User: The target is a putative aspartokinase/uridylate kinase from Acetomicrobium, possibly a single domain: MSVEVVVKFGGSLERLPRFLEICRNLSESLRGHKCIVVPGGGKFADEVRLCDRQWKLAAFTSHWMAVLAMDQFGYVLAEKVPHSVTAYDKEDISQAWLSGKIPIFLPSNWLKEQRGIPESWETTSDSLACFIAAAFDASRLVLLKDNIPPHDVKDLTGTSWVDPMFFRFLSRYNGEVWLCDGRKKLSLNDTVSCGNRRCFRLQ
The starting binder is a 70-residue minibinder: SEAERILRELLRIIRRIKRRRRRRADDDDDDDDDEEIERDERELEILGEEFAKHAGNDNFFEIFFRVMGQ

Predicted complex (target, then binder):
């Protein structure tokens, strides 16, 4: 299979007042592309963090609960992103493309079958999206965020975390990596744009 | 800043790893370079932790913007 783009739906986008508009924009941006959408954990991952602090969970437990949070939000995206469907594996992804649909990847079962992922707190959904992009040999990885500079940033209080594993997974990924404002429509041409501005390219 | 310095080093190591992997794909030589790649990958993890500590709650996009030129 030939994957054009993996799009990671950033966690902070899930809380914005215009969430449903963002979902519609994503559908319009991705229709007709051989894409995979990787959900963040959002509010569900926030609850995992609270449970971990309260009950002092083992790293293995917290990691897999956080991955399951991505699956949970994936179901929300599959319902709210027009023309999308859930996908558990490569076969589901291919079937979604054949049906003209956008696959929302539910990664937990697939990730259990993989090696080289530390089952620990410090692996975030950005790192997992990079790992997935490498495993599928995707041409592009697009990380959707809600606080991308340069000209639209009046308040940078919404810091995006890049966990320690991100750089290790990035070393194994040869495709492009773009940081994009998820509040705007994507354009996936020779360059990646959001609204009428070029997205930030990491590699 | 210290975070910027660490990020530049992280990117330098990543480029070195990728260059070595491309040469191995073109060359019949063996797995000896795999050990060097693995050492570099461990270094990325260590430096990644140091980057996170020095960046703290600072805006990572400002750091990336200054290093990447965007």
């Amino acid at each position: 299979m030939s994957v054009e783009v993996v799009v990671k739906f950033g966690g902070s986008l899930e809380r914005l007042p215009r969430f449903l508009e963002i979902c519609r924009n994503l559908s319009e941006s991705l229709r007709g592309h051989k894409c995979i959408v990787v959900p963040g954990g959002g509010k569900f991952a926030d609850e995992v963090r609270l449970c971990d602090r309260q009950w002092k969970l083992a790293a293995f437990t917290s990691h897999w609960m956080a991955v399951l949070a991505m699956d949970q939000f994936g179901y929300v995206l599959a319902e709210k992103v027009p023309h999308s469907v859930t996908a558990y594996d490569k076969e589901d992804i291919s079937q979604a493309w054949l049906s003209g649909k956008i696959p929302i990847f539910l990664p937990s079962n697939w990730l259990k079958e993989q090696r080289g992922i530390p089952e620990s707190w410090e692996t975030t959904s950005d790192s997992l999206a990079c790992f997935i992009a490498a495993a599928f040999d995707a041409s592009r990885l697009v990380l959707l965020k809600d606080n991308i500079p340069p000209h639209d940033v009046k308040d940078l209080t919404g810091t995006s975390w890049v966990d320690p594993m991100f750089f290790r997974f990035l070393s194994r990924y040869n495709g492009e990596v773009w940081l994009c404002d998820g509040r705007k429509k994507l354009s996936l041409n020779d360059t990646v744009s959001c609204g009428n501005r070029r997205c930030f390219r990491l590699q | 800043s210290e975070a910027e310095r660490i990020l530049r080093e992280l990117l330098r190591i990543i480029r070195r790893i990728k260059r070595r992997r491309r040469r191995r794909a073109d060359d019949d030589d063996d797995d000896d370079d795999d050990e060097e790649i693995e050492r570099d990958e461990r270094e990325l993890e260590i430096l990644g932790e140091e980057f996170a500590k020095h960046a703290g709650n600072d805006n990572f996009f400002e750091i990336f913007f200054r290093v990447m030129g965007q």
How does it sit?

Expert: All structures and binding effects here are computed, not measured. The binder's first helix lays L7, L10 and I14 against target F167. Its second helix pairs E41 and E45 with target R172 and R168. Its third sets F60, F61, F64 and F65 on a largely nonpolar surface that includes target W161, L179, F200 and L202. This design begins as the current lead.

User: With N57→D and F65→Y, would the complex be more or less stable?

Expert: About equally stable, by prediction, so the current lead stays. Y65 keeps the ring contact with target F200 and adds P149 and P150, while D57 only grazes the target. Binder L44 and N59 lose their contacts, perhaps offsetting any gain.

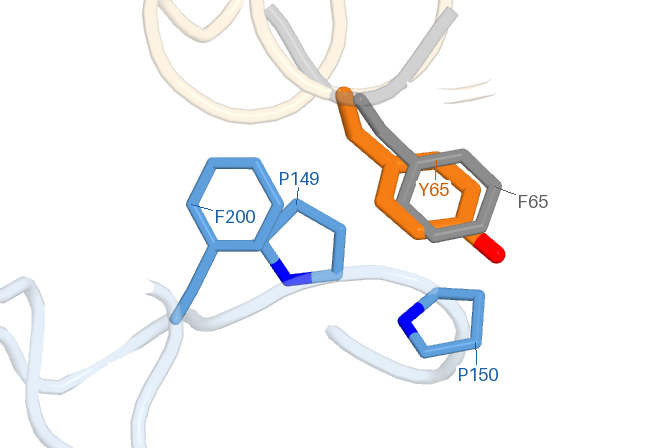
F65→Y near target P149, P150 and F200, with the old side chain gray, the new one orange and target residues blue. Dashes in these pictures mark polar contacts in a single prediction; the text counts only contacts that most of the models share.

User: Would binding suffer with L10→Q and Q70→V?

Expert: Yes, it is predicted to suffer, and both are dropped. L10 rests on target F167, whereas Q70 hardly reaches the target. A polar amide probably suits that aromatic ring poorly, but the variant has no reliable pose, and either mutation could contribute.

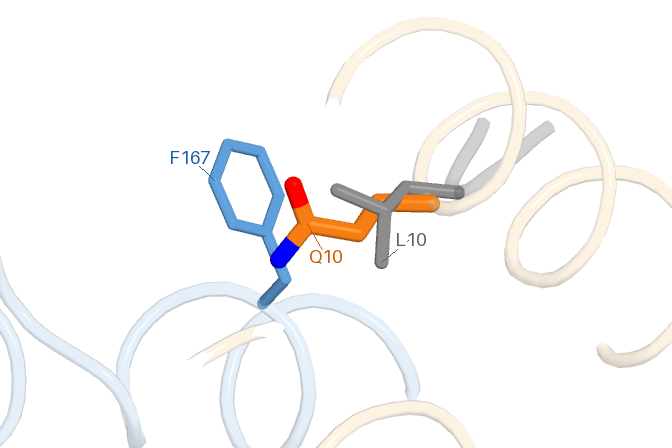
L10→Q beside target F167.

User: Do F60→Q and M68→S make the binder less effective?

Expert: No, it is predicted to be about equally effective, and neither is kept. Q60 lies against target W161 and V162 as phenylalanine does, suggesting that a ring is optional here. S68 gives up only a faint touch on target R201 and L202.

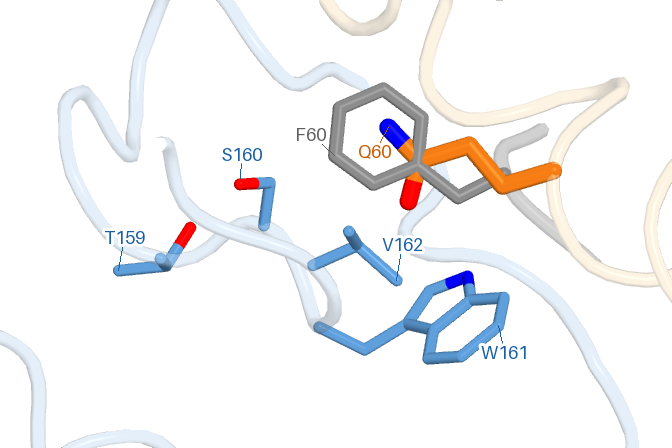
F60→Q beside target W161 and V162.

User: What do E45→R and Q70→E do to the stability of the complex?

Expert: The predicted complex is less stable, so the current lead stands. R45 forms a salt bridge with target E122, but gives up the one to R168 and the packing on M165, and the binder shifts. A positive charge beside target R168 may be unwelcome, although E70, with no lasting contact, could also matter.

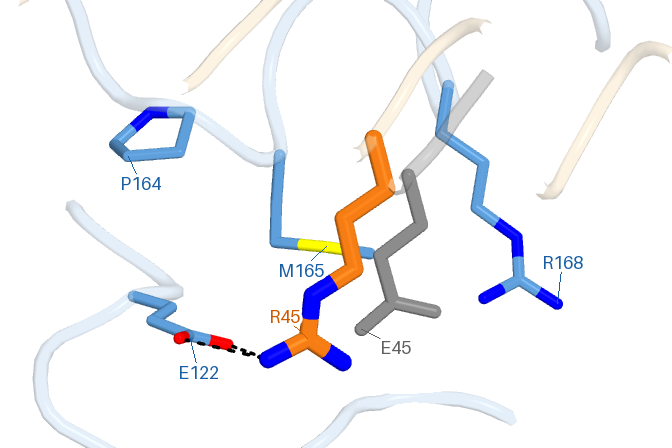
E45→R among target E122, M165 and R168.

User: Would L44→V and F60→K hurt binding?

Expert: Yes, modelled binding weakens, and both are discarded. The shorter V44 moves from target R168 to F167. K60 hydrogen-bonds to target S160 and the V162 backbone but leaves W161. Those bonds may not repay the lost nonpolar packing, though the two mutations' effects cannot be separated.

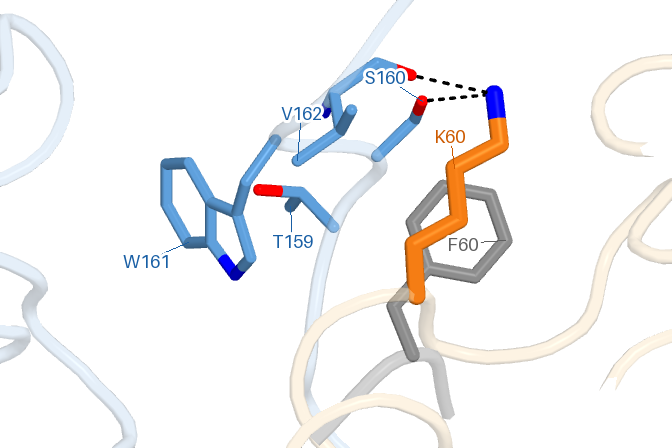
F60→K near target S160, W161 and V162.

User: Is the binder less effective with L11→F and G56→A?

Expert: No, it is predicted to be more effective, and this becomes the current lead. L11 has no stable contact, whereas the larger F11 reaches target F167 and L170, plausibly covering more nonpolar surface. A56 just brushes target S160, but alanine may steady the second helix better than glycine. Either could help.

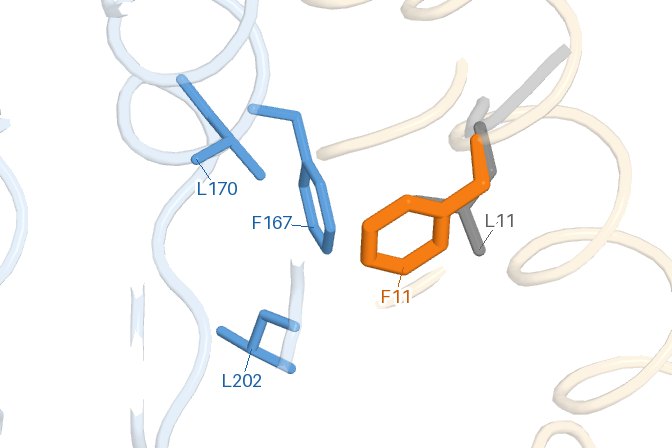
L11→F near target F167, L170 and L202.

User: Would I14→Y and E41→W leave the complex more or less stable?

Expert: Much less stable in the prediction, so neither carries forward. In the current lead, I14 nestles against target F167, L170 and S171, and E41 forms salt bridges with R168 and R172. Tyrosine may be too bulky, and tryptophan cannot pair with those charges. Without a trustworthy pose, both explanations remain inferences.

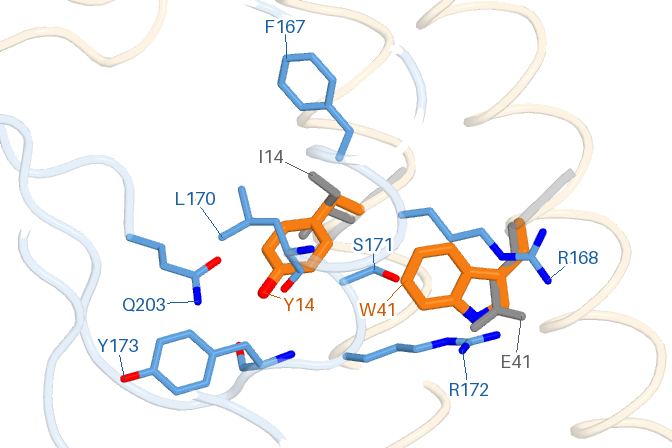
I14→Y and E41→W, overlaid on the earlier pose, near target F167, R168, L170, S171 and R172.

User: Would binding suffer from D58→S and F60→M?

Expert: No, it is expected to hold steady, and the current lead is unchanged. Flexible, nonpolar M60 still covers target W161 and V162, though it lets go of L179. S58, in a loop, only skims target T157.

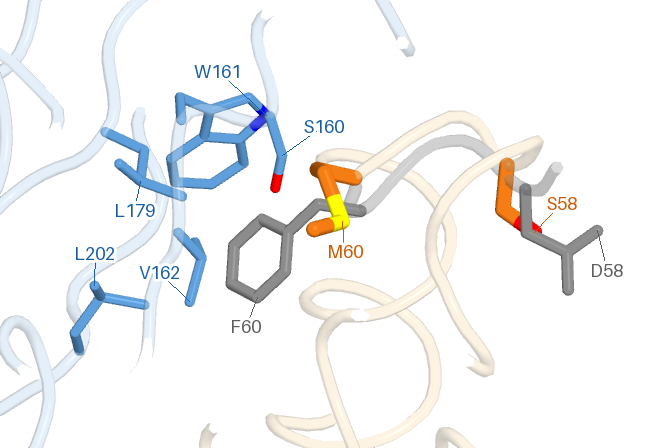
F60→M and D58→S, with target W161, V162 and L179.

User: Do D58→E and F65→Y render the binder less effective?

Expert: No, more effective by prediction, and both join the current lead. Y65 lies against target R197 as well as F200, binder E62 gains a salt bridge to R197, and binder F61 adds target C180 and D181. Position 58 has no settled contact either way. F65→Y brought no gain alongside N57→D, so any benefit seems to depend on context.

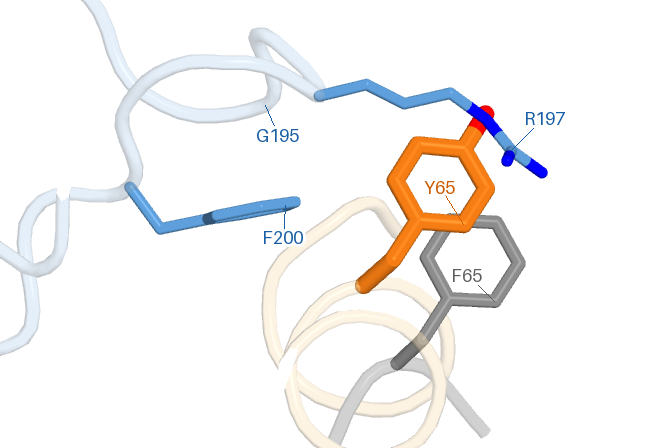
F65→Y beside target R197 and F200.

User: With E45→V and E49→R, is the complex more or less stable?

Expert: The computed complex is more stable, making this the current lead. R49 replaces a like-charge encounter with target E122 by a salt bridge, while staying on P164. V45 loses the salt bridge to target R168 but still packs against it and M165. The charge reversal is a plausible cause, though it is not tested alone.

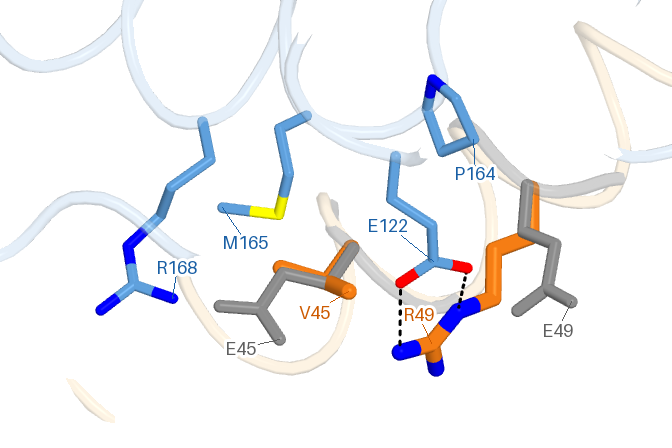
E45→V and E49→R among target E122, P164, M165 and R168.

User: Would F60→M and F64→L cost any binding?

Expert: No, predicted binding holds about level, and neither is adopted. M60 keeps target K145, W161 and L179 but loses V162. L64 keeps target L179 and L202 and adds W161 and F200, while binder F11 slips off target F167 and L170. These gains and losses may cancel.

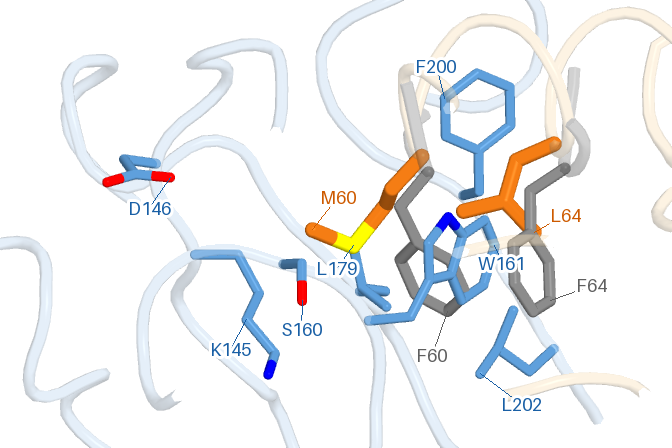
F60→M and F64→L near target K145, W161, L179, F200 and L202.

User: Is the binder less effective with N57→Y and E62→K?

Expert: No, it is modelled as about equally effective, so the current lead remains. Y57, like asparagine, scarcely meets target P150. K62 loses the salt bridge to target R197, which suggests that this pairing is dispensable.

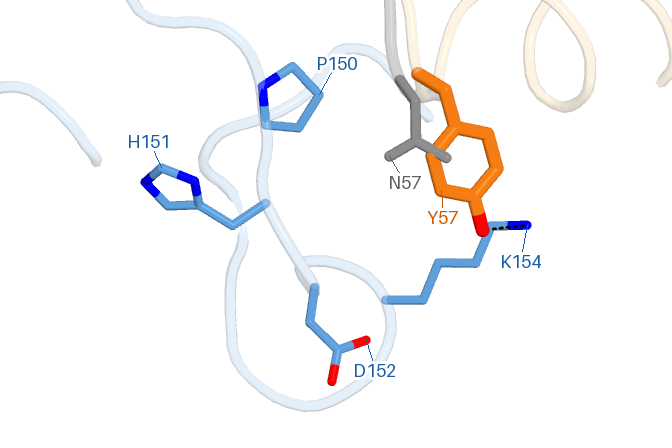
N57→Y near target P150.

User: How would F51→W and F64→Y affect stability?

Expert: They lower predicted stability and are set aside. W51 stays on target F167 but loses V162, and Y64 trades target L179 for F200. The pose moves, and binder F61 loses target K145 and C180 while gaining I148. The extra bulk or polarity may fit poorly, with neither mutation singled out.

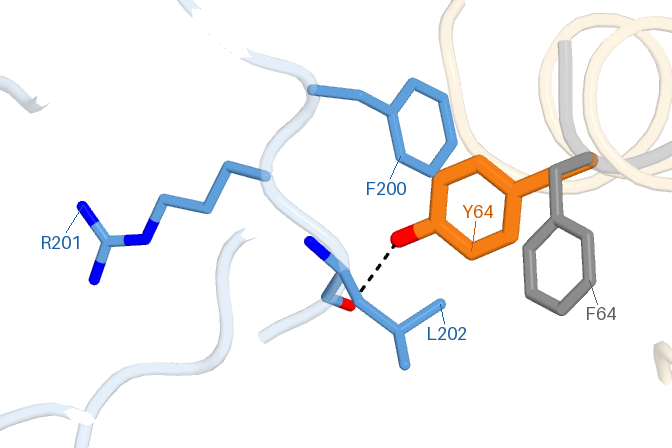
F64→Y near target F200 and L202, with the old binder overlaid on the new pose.

User: Would binding suffer with K18→Q and F60→I?

Expert: No, it is expected to stay about the same, and the current lead is retained. Q18 preserves the hydrogen bonds to target Q203 and the Y173 backbone, so the charge appears unnecessary. I60 loses target K145 but still covers W161, V162 and L179.

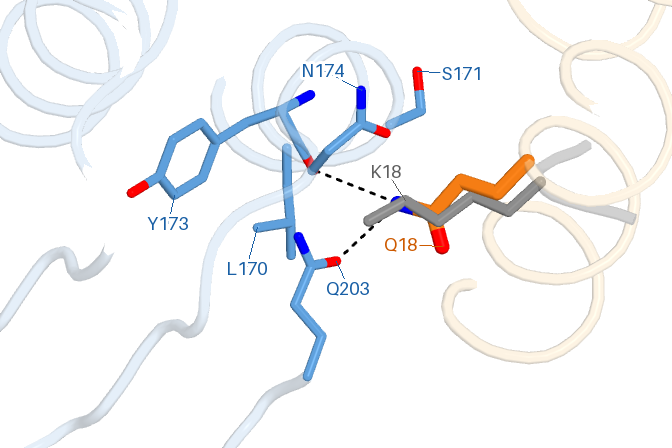
K18→Q near target Y173 and Q203.

User: Do F11→A and V45→A make the binder less effective?

Expert: Yes, far less effective in the prediction, so both are rejected. A11 no longer reaches target F167, L170 or L202. A45 loses target R168 and only brushes P164 and M165. Stripping packing from both helices probably explains the drop, though each mutation's share is unknown.

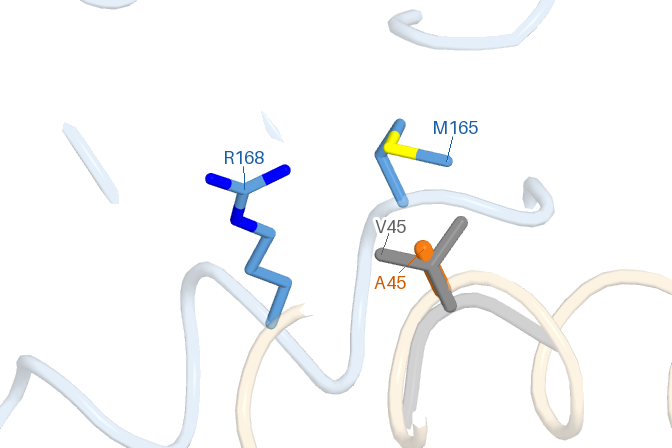
V45→A beside target M165 and R168.

User: Which design comes out best, and what does this target want?

Expert: The best carries L11→F, E45→V, E49→R, G56→A, D58→E and F65→Y. It is predicted to bind far better than the start, with a confidently modelled interface: SEAERILRELFRIIRRIKRRRRRRADDDDDDDDDEEIERDERELVILGREFAKHAANENFFEIFYRVMGQ

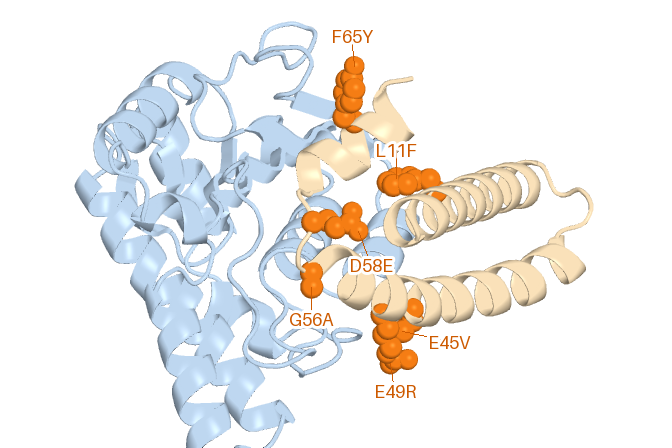
The final complex, with the target pale blue, the binder pale orange and side chains that differ from the start as orange spheres.

The predictions favor nonpolar coverage of target F167 and L170, through binder L7, L10, F11 and I14, with F51 also on F167. On the second helix, they favor acidic E41 by target R172, V45 against M165 and R168, and positive R49 facing E122. On the third, binder F61, F64 and Y65 cover the surface around target L179, F200 and L202. Binder position 60 accepts several uncharged side chains, position 64 tolerates leucine, and position 18 can hydrogen-bond through lysine or glutamine.

Since mutations come in pairs, the cautions are tentative. The predictions disfavor shrinking binder positions 11 and 45 together, putting large rings at 14 and 41, enlarging 51 and 64, and variants with glutamine at 10, arginine at 45, or valine at 44 with lysine at 60.